# Side-chain swaps in a minibinder against a nuclear transport factor 2 family protein

The target was a nuclear transport factor 2 family protein from Sphingobacteriaceae.

Target sequence: MKSNREIIIAFNTAFDNSNSYDIAKFIADHFEWHLLGDSVIKGKENVLQFFADHPDMRVITVTKDHIIVDGDSASVAGEVQCTDKTGQIYDMYYCDVYELANGLITKMISYTVNKKK

Starting binder: SKIEKEADKFEEFLKEVYKKKFGGDDDDEVLKLLVRVFKKQFKRVLRRDLKAQGLSDDEVDEEMLASLYNQFESVIKGHNKEELLKIAKQLE

Structure prediction before any mutation:
Amino acid sequence: MKSNREIIIAFNTAFDNSNSYDIAKFIADHFEWHLLGDSVIKGKENVLQFFADHPDMRVITVTKDHIIVDGDSASVAGEVQCTDKTGQIYDMYYCDVYELANGLITKMISYTVNKKK
Amino acid sequence: SKIEKEADKFEEFLKEVYKKKFGGDDDDEVLKLLVRVFKKQFKRVLRRDLKAQGLSDDEVDEEMLASLYNQFESVIKGHNKEELLKIAKQLE
Repeated sequence: MKSNREIIIAFNTAFDNSNSYDIAKFIADHFEWHLLGDSVIKGKENVLQFFADHPDMRVITVTKDHIIVDGDSASVAGEVQCTDKTGQIYDMYYCDVYELANGLITKMISYTVNKKK
Repeated sequence: SKIEKEADKFEEFLKEVYKKKFGGDDDDEVLKLLVRVFKKQFKRVLRRDLKAQGLSDDEVDEEMLASLYNQFESVIKGHNKEELLKIAKQLE
């Protein structure tokens, strides 16, 4: 049996690698991804479709500087560097906040802050 | 150290992936910059992830390594040389 901490670490590995097959194992059918200041993607199928529709979006590096788990809530914070199809780098600080139920992630709220040039 | 030893293996992996896609040898200027930049980032991520999990440098495991290998491999496979040069310069 995986703890919520182990679930969050494994999910982050799958998410950072855009591994839709593994991502699907960790999220509830009614999972919501809240990209604060941007959009909300509701439902497991819609989230998986998002990855299928954006194959050019890639994480280059991500650090997990803080991993906090308290019961069914969690957060992971660090730095992330992404690239798009053209090779443009997006360099950000991030904090993702999670809710879990019954060993599945039900919600992920993403806060991102672009680093200054 | 274990991280430096793993970084040396990672360097050889990067060279193999790049040359398989683009051909050439180790004197390729884009490859040399990519190796320098990506090797630095590889070590940075390992050190931070180990620290955040309360693990020593000797506790680098295969799952951590496989994830990093996959991420950097995907970048090389998804871009042409001009884009890779652009990426490397931005991360320098």

All structures and effects described here were predicted by computation, and none rests on a binding measurement.

## Helix 4 and neighbouring sites

The first variant, K86R with L91S, was predicted to bind much more weakly than the starting design. In helix 4 of the binder, Lys86 had rested against target Gly87, and Leu91 against target Ile60 and Gln81. The variant could not be placed reliably on the target, so the cost of trading a hydrophobic leucine for a small polar serine remained a conjecture.

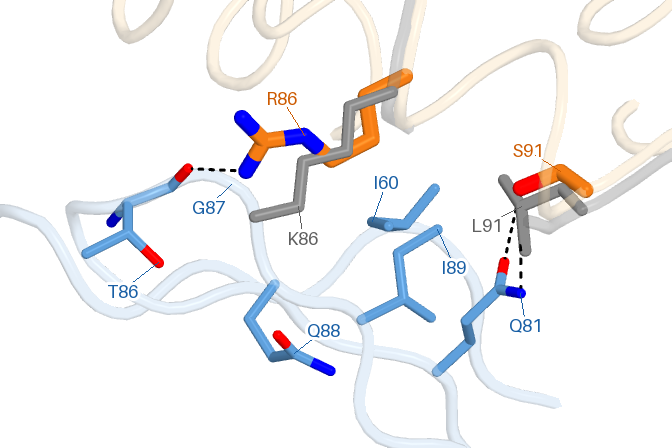
The K86R and L91S swaps near target Ile60, Gln81 and Gly87, with old side chains in gray, new ones in orange and target residues in blue. These views use one predicted model apiece and draw its polar contacts as dashes; the text goes by what most predictions agree on, which may be fewer bonds.

D49N with E83Q was predicted to bind more tightly and became the current lead. In helix 2, binder Asn49 kept the aspartate's hydrogen bond to the backbone of target Lys64 and also packed against that residue. In helix 4, Gln83 stayed against target Thr86 and added a bond to the backbone of target Lys85. Replacing acids with neutral amides may have suited these backbone partners, since an amide can donate hydrogen bonds as well as accept them.

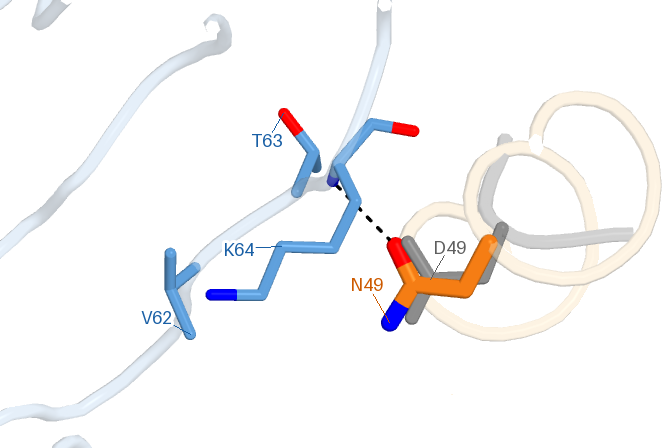
D49N beside target Val62, Thr63 and Lys64.

Predicted binding was essentially unchanged by E63Y with H79S, and neither was kept. Tyr63, in binder helix 3, lay against target Thr13, which the glutamate had only grazed. Ser79, in the loop before helix 4, gave up the histidine's bond to the backbone of target Asp84. Gain and loss may have cancelled, or both may have mattered little.

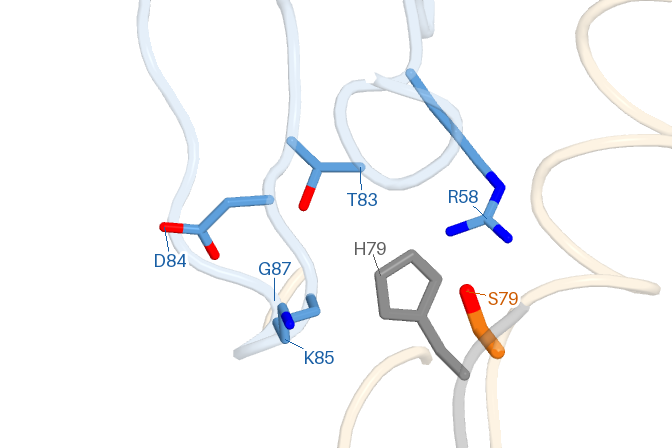
H79S near target Thr83, Asp84 and Lys85.

A variant combining A52L and L91Y was predicted to bind far more weakly than the current lead. Binder Leu52, in helix 2, retained target Asp65 but lost Ile67, while Tyr91 retained target Ile60 and Ile89 but lost Gln81. The backbone bond from binder Asn49 also disappeared. The larger side chains plausibly disturbed a close fit.

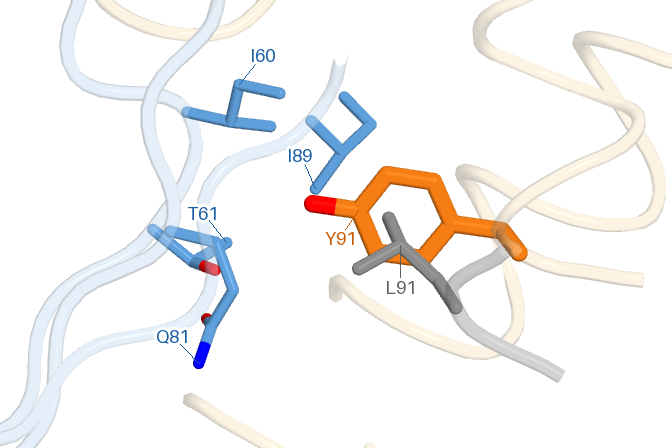
L91Y among target Ile60, Gln81 and Ile89.

## Helices 2 and 3 along target residues 58–67

With A52G and Q71R, the binder was predicted to bind more tightly, and this variant took over as the current lead. In helix 3, Gln71 had only brushed the target, whereas Arg71 hydrogen-bonded to target Asn17 and the Ile60 backbone and lay along Val59 and Ile60. Binder Gly52 gave up the alanine's packing, but Asn49 gained a bond to the backbone of target Val62. Either the arginine's reach or the room left by glycine could have helped.

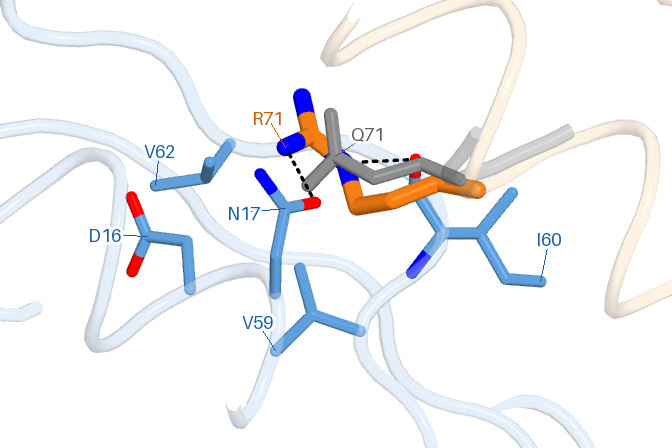
Q71R with target Asn17, Val59 and Ile60.

The triple swap Q53M, H79W and L91V was predicted to bind more weakly. Binder residue 53 shifted from target Ile9 to Ile67. Trp79 spread over target Thr83 and Lys85 to Gly87 but lost the Asp84 backbone bond, and the shorter Val91 no longer reached target Gln81. Backbone bonds to target Val62 and Ile60 also lapsed, perhaps outweighing the tryptophan's added surface.

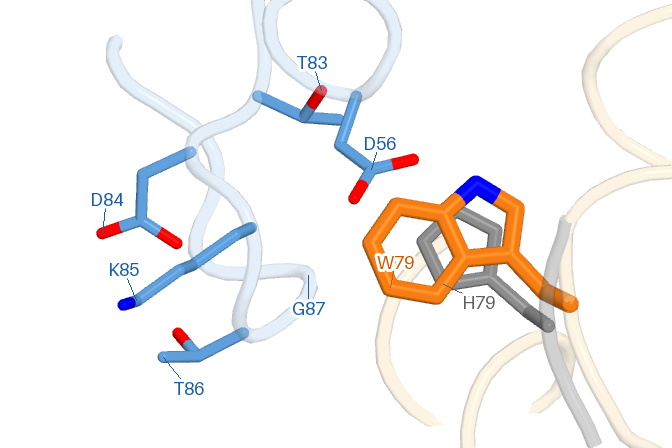
H79W beside target residues Thr83 to Gly87.

N49F with R71Q was expected to bind much more weakly. Binder Phe49 touched target Lys64, but its ring could not reproduce the asparagine's backbone bonds. Gln71 kept the bond to target Ile60 while losing the Asn17 bond and the packing along Val59 and Ile60. Because glutamine had served at this position in earlier leads, the phenylalanine was the likelier, though unproven, cause of so large a drop.

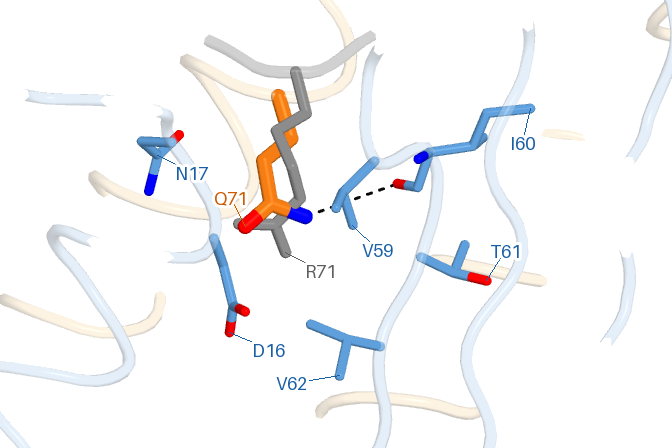
R71Q near target Asn17, Val59 and Ile60.

Much weaker binding was also predicted for R48F with R71G. In binder helix 2, Arg48 had formed salt bridges with target Asp65 and Glu79; phenylalanine preserved only the contact with target Thr63. Gly71, lacking a side chain, scarcely met the target. Both swaps removed polar interactions, and glycine may also have loosened helix 3.

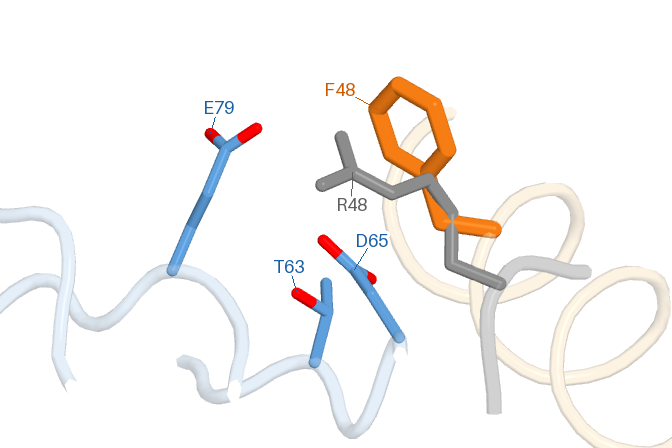
R48F facing target Thr63, Asp65 and Glu79.

The variant carrying R48I, F72W and Q83R was predicted to bind far more weakly. Binder Ile48 touched target Thr63 and Asp65 but offered the acids no countercharge. Trp72 covered target Ile60 and Thr61 as phenylalanine had, and Arg83 bonded to the backbone of target Asp84 and Lys85. The missing salt bridges were a plausible cause, although backbone bonds from binder Asn49 and Arg71 were lost too.

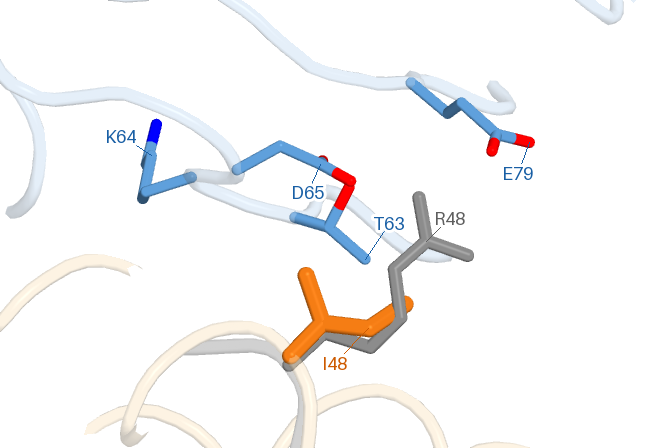
R48I with target Thr63, Asp65 and Glu79.

Together, N49A, E63K and R71H gave much weaker predicted binding. Binder Ala49 could not make the asparagine's side-chain bonds, and Lys63 left target Thr13. His71 remained well connected, bonding to target Asn17 and the backbone of Val59 and Ile60. This pointed toward position 49 without isolating it, as binder Val45, Ser67 and Phe72 also lost contacts.

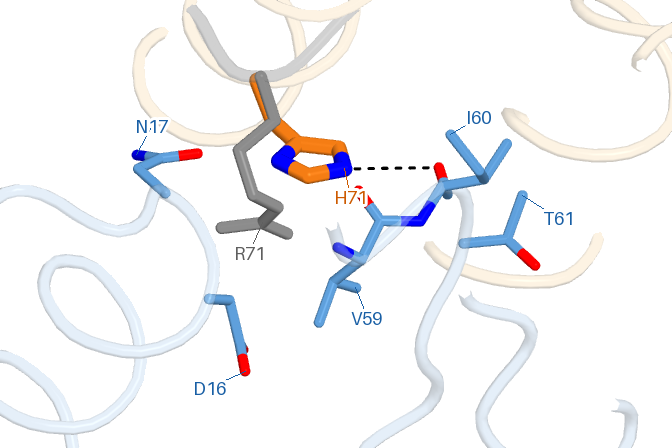
R71H near target Asn17, Val59 and Ile60, with the old binder laid onto the new pose.

R44Y with N70Q was predicted to bind more weakly than the current lead. Arg44, in binder helix 2, had paired with target Glu79, despite the like charge of target Lys115 nearby. Tyrosine made only glancing contact with target Thr63. Gln70, in helix 3, settled against target Asn17, which apparently did not make up for the disengaged position 44.

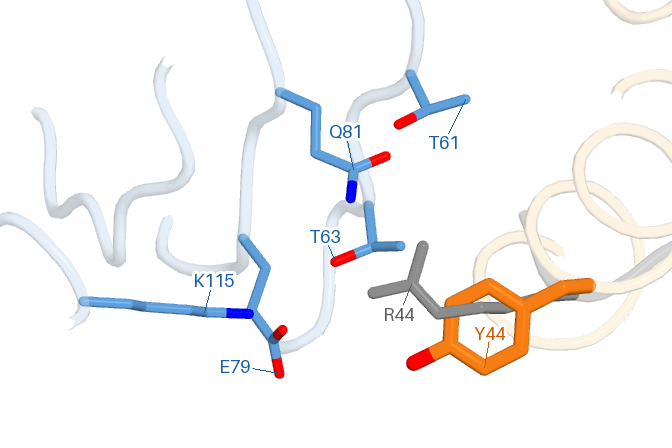
R44Y near target Thr63, Glu79 and Lys115.

## The target's 83–89 turn and the central contacts

H79E, K86N and I87L were together predicted to bind much more weakly. Binder Glu79 formed a salt bridge with target Arg58 but abandoned Asp84 and Lys85. Asn86 and Leu87 both largely withdrew from target Gly87, and hydrogen bonds from binder helices 2 and 3 were lost. The new charge pair seemed a poor exchange for this wider loosening.

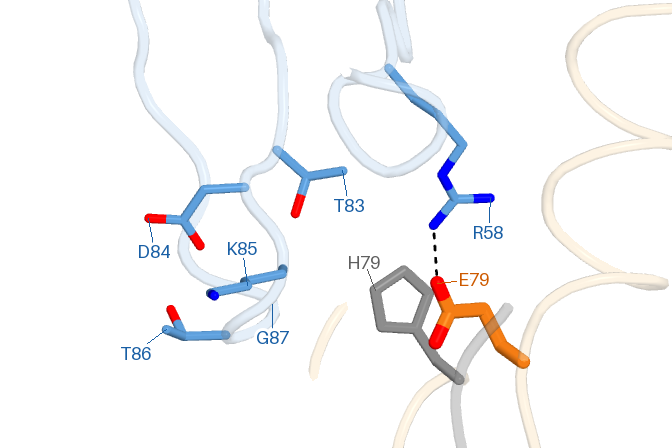
H79E with target Arg58, Asp84 and Lys85.

The variant with Q53I, V75A and I87L was predicted to bind about as tightly as the current lead and was not retained. Binder Ile53 left target Ile9, Ala75 still met target Ile60, and Leu87 contacted target Ile60, Thr83, Gly87 and Ile89. Leucine was thus tolerated in this setting, possibly filling room vacated by Val75. The salt bridge from binder Arg44 vanished with no net penalty.

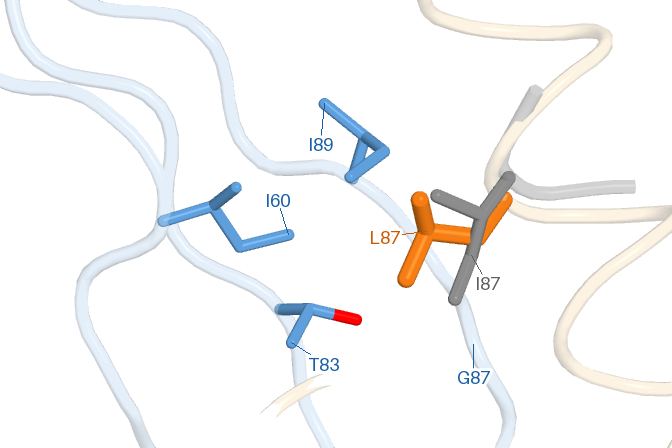
I87L among target Ile60, Thr83, Gly87 and Ile89.

For N49F with R71Y, the prediction was far weaker binding. No dependable bound arrangement emerged, so new contacts could not be assigned. Binder Asn49 and Arg71 had both bonded to the target's backbone, and bulky aromatic rings may have fitted those sites poorly.

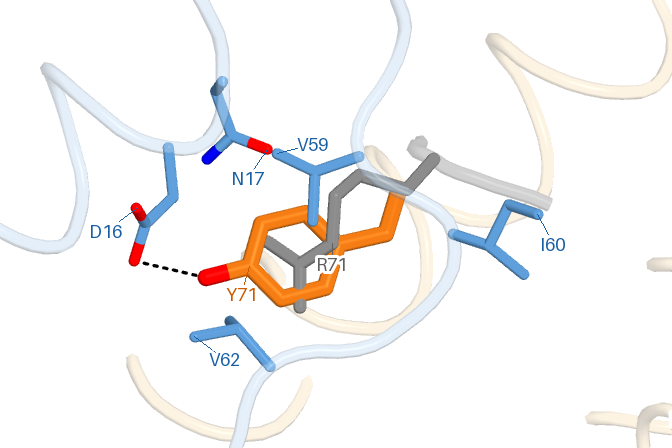
R71Y near target Asn17, Val59 and Ile60.

S74Q, Q83Y and K86S yielded a variant predicted to bind more weakly. Gln74, in binder helix 3, remained marginal. Tyr83 bonded to target Thr83 and the Asp84 backbone and covered Thr86 and Gly87, while the short Ser86 hardly reached target Gly87. Backbone bonds to target Val62 and Ile60 were lost, suggesting that the tyrosine's local gains came with a poorer fit elsewhere.

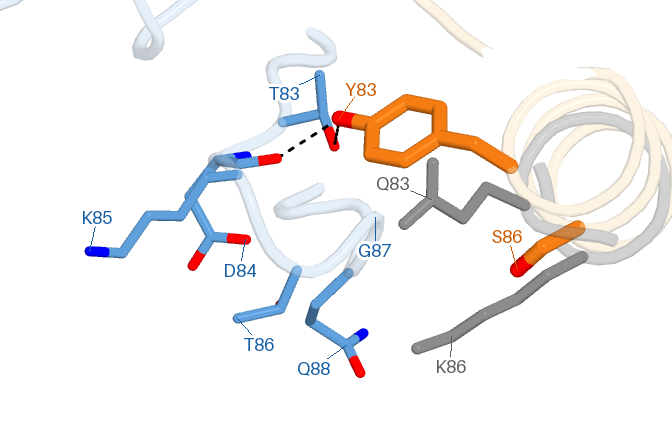
Q83Y and K86S beside target residues Thr83 to Gln88.

Pairing N49R with Q83M led to much weaker predicted binding. Binder Arg49 reached target Thr13 in place of bonding to the Val62 and Lys64 backbone, and Arg71 lost its bond to target Asn17. Met83 lay against target Thr86 and Gly87 without the glutamine's bond to Lys85. Arginine, though polar, was probably too long for the asparagine's role.

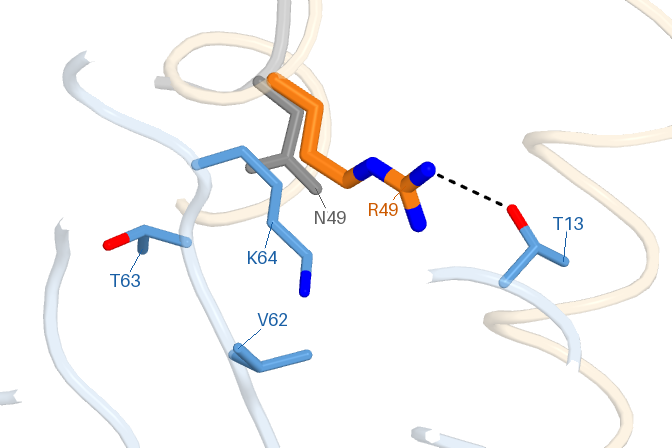
N49R with target Thr13, Val62 and Lys64.

## The surfaces around target Lys64 and Asn17

G52Q with S67N was predicted to bind more weakly. Binder Gln52 added contact with target Lys64, Asp65 and Ile67, and Asn67 kept the serine's bond to target Asn17. Binder Asn49 lost its bond to target Val62, but the contacts did not clearly explain the decline.

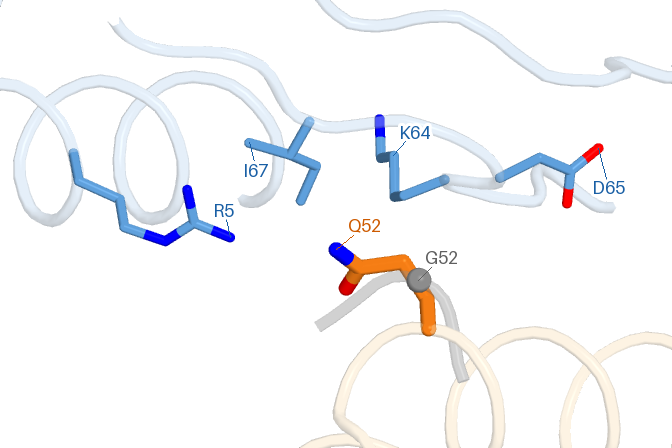
G52Q against target Lys64, Asp65 and Ile67.

G52S, S67A and N70Q left predicted binding about the same, and the current lead stood. Binder Ser52 bonded to the backbone of target Lys64 and touched Asp65 and Ile67. Ala67 bonded to target Asn17 through its own backbone, and Gln70 engaged that residue too. Binder Asn49 again lost its Val62 bond, for which the new bonds may have compensated.

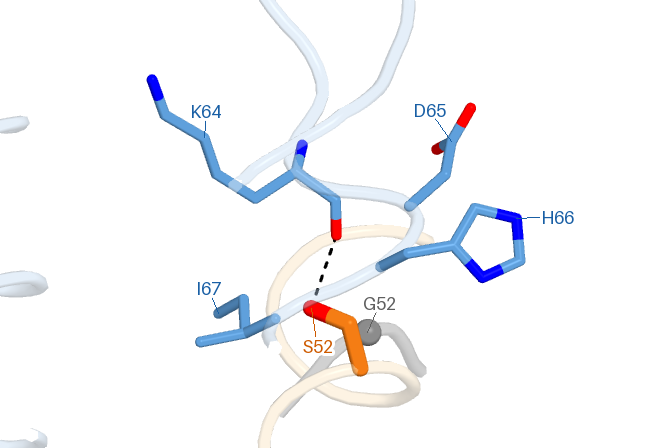
G52S beside target Lys64, Asp65 and Ile67.

The variant with Q53E, R71N and Q83L was predicted to bind more tightly and replaced the current lead. Binder Glu53 stayed against target Ile9. Asn71 preserved the bond to target Asn17 and the packing along Val59 and Ile60, though not the backbone bond, and Leu83 kept target Thr86 without bonding to Lys85. Binder Arg44 exchanged its salt bridge for hydrogen bonds to target Thr61 and Gln81, while Ser74 gained a bond to target Arg58. The shorter asparagine may have let the helices settle differently, but no single swap could be credited.

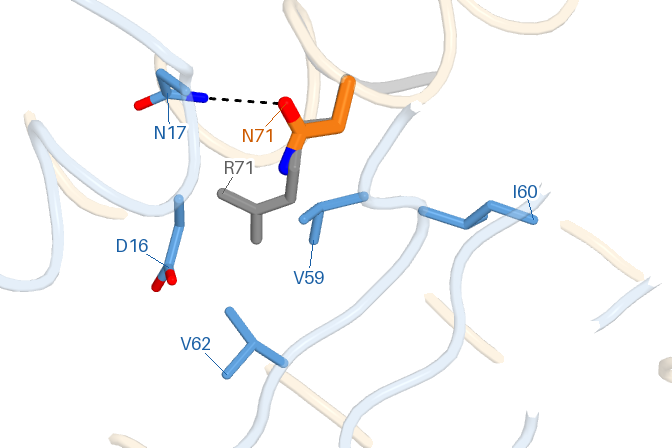
R71N with target Asn17, Val59 and Ile60.

## The whole interface

This last variant was the best overall and was predicted to bind far more tightly than the starting design, in a confidently modelled complex. Its net swaps were D49N, A52G, Q53E, Q71N and E83L.

Final binder: SKIEKEADKFEEFLKEVYKKKFGGDDDDEVLKLLVRVFKKQFKRVLRRNLKGEGLSDDEVDEEMLASLYNNFESVIKGHNKELLLKIAKQLE

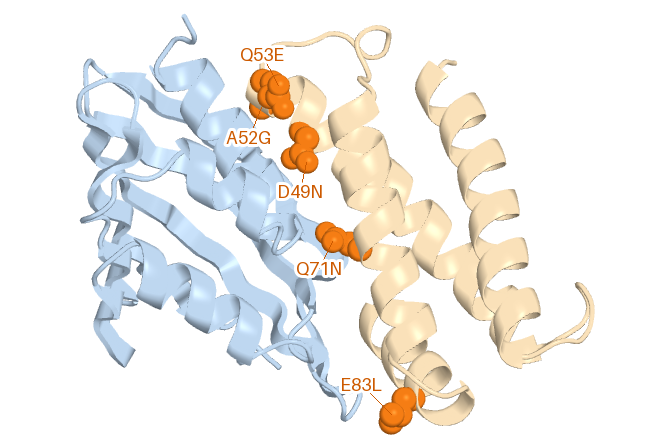
The final complex, with the target in pale blue, the binder in pale orange and side chains that differ from the start as orange spheres.

Because swaps always came in groups, the preferences at individual positions were inferred. In binder helix 2, the predictions favored Arg48 opposite target Asp65 and Glu79, a compact amide at 49 for the Val62 and Lys64 backbone, and a small residue at 52. Arg44 appeared useful as a hydrogen-bond donor even without its salt bridge.

In helix 3, they favored a polar side chain at 71 able to bond to target Asn17 while lying along Val59 and Ile60, as asparagine and arginine did. Binder Phe72 and Val75 supplied hydrophobic cover for target Ile60. In helix 4, the favored arrangement had leucine or glutamine at 83 against target Thr86, Lys86 against target Gly87, and Ile87 and Leu91 over target Ile89, with binder Gln90 bonding to the adjacent backbone.

The predictions argued against removing the charge at binder position 48, replacing Asn49 with alanine, phenylalanine or arginine, placing larger side chains at 52, or exchanging Leu91 for serine, valine or tyrosine. They also disfavored variants that added bulk near the target's 83–89 turn while losing backbone bonds to target Ile60 and Val62.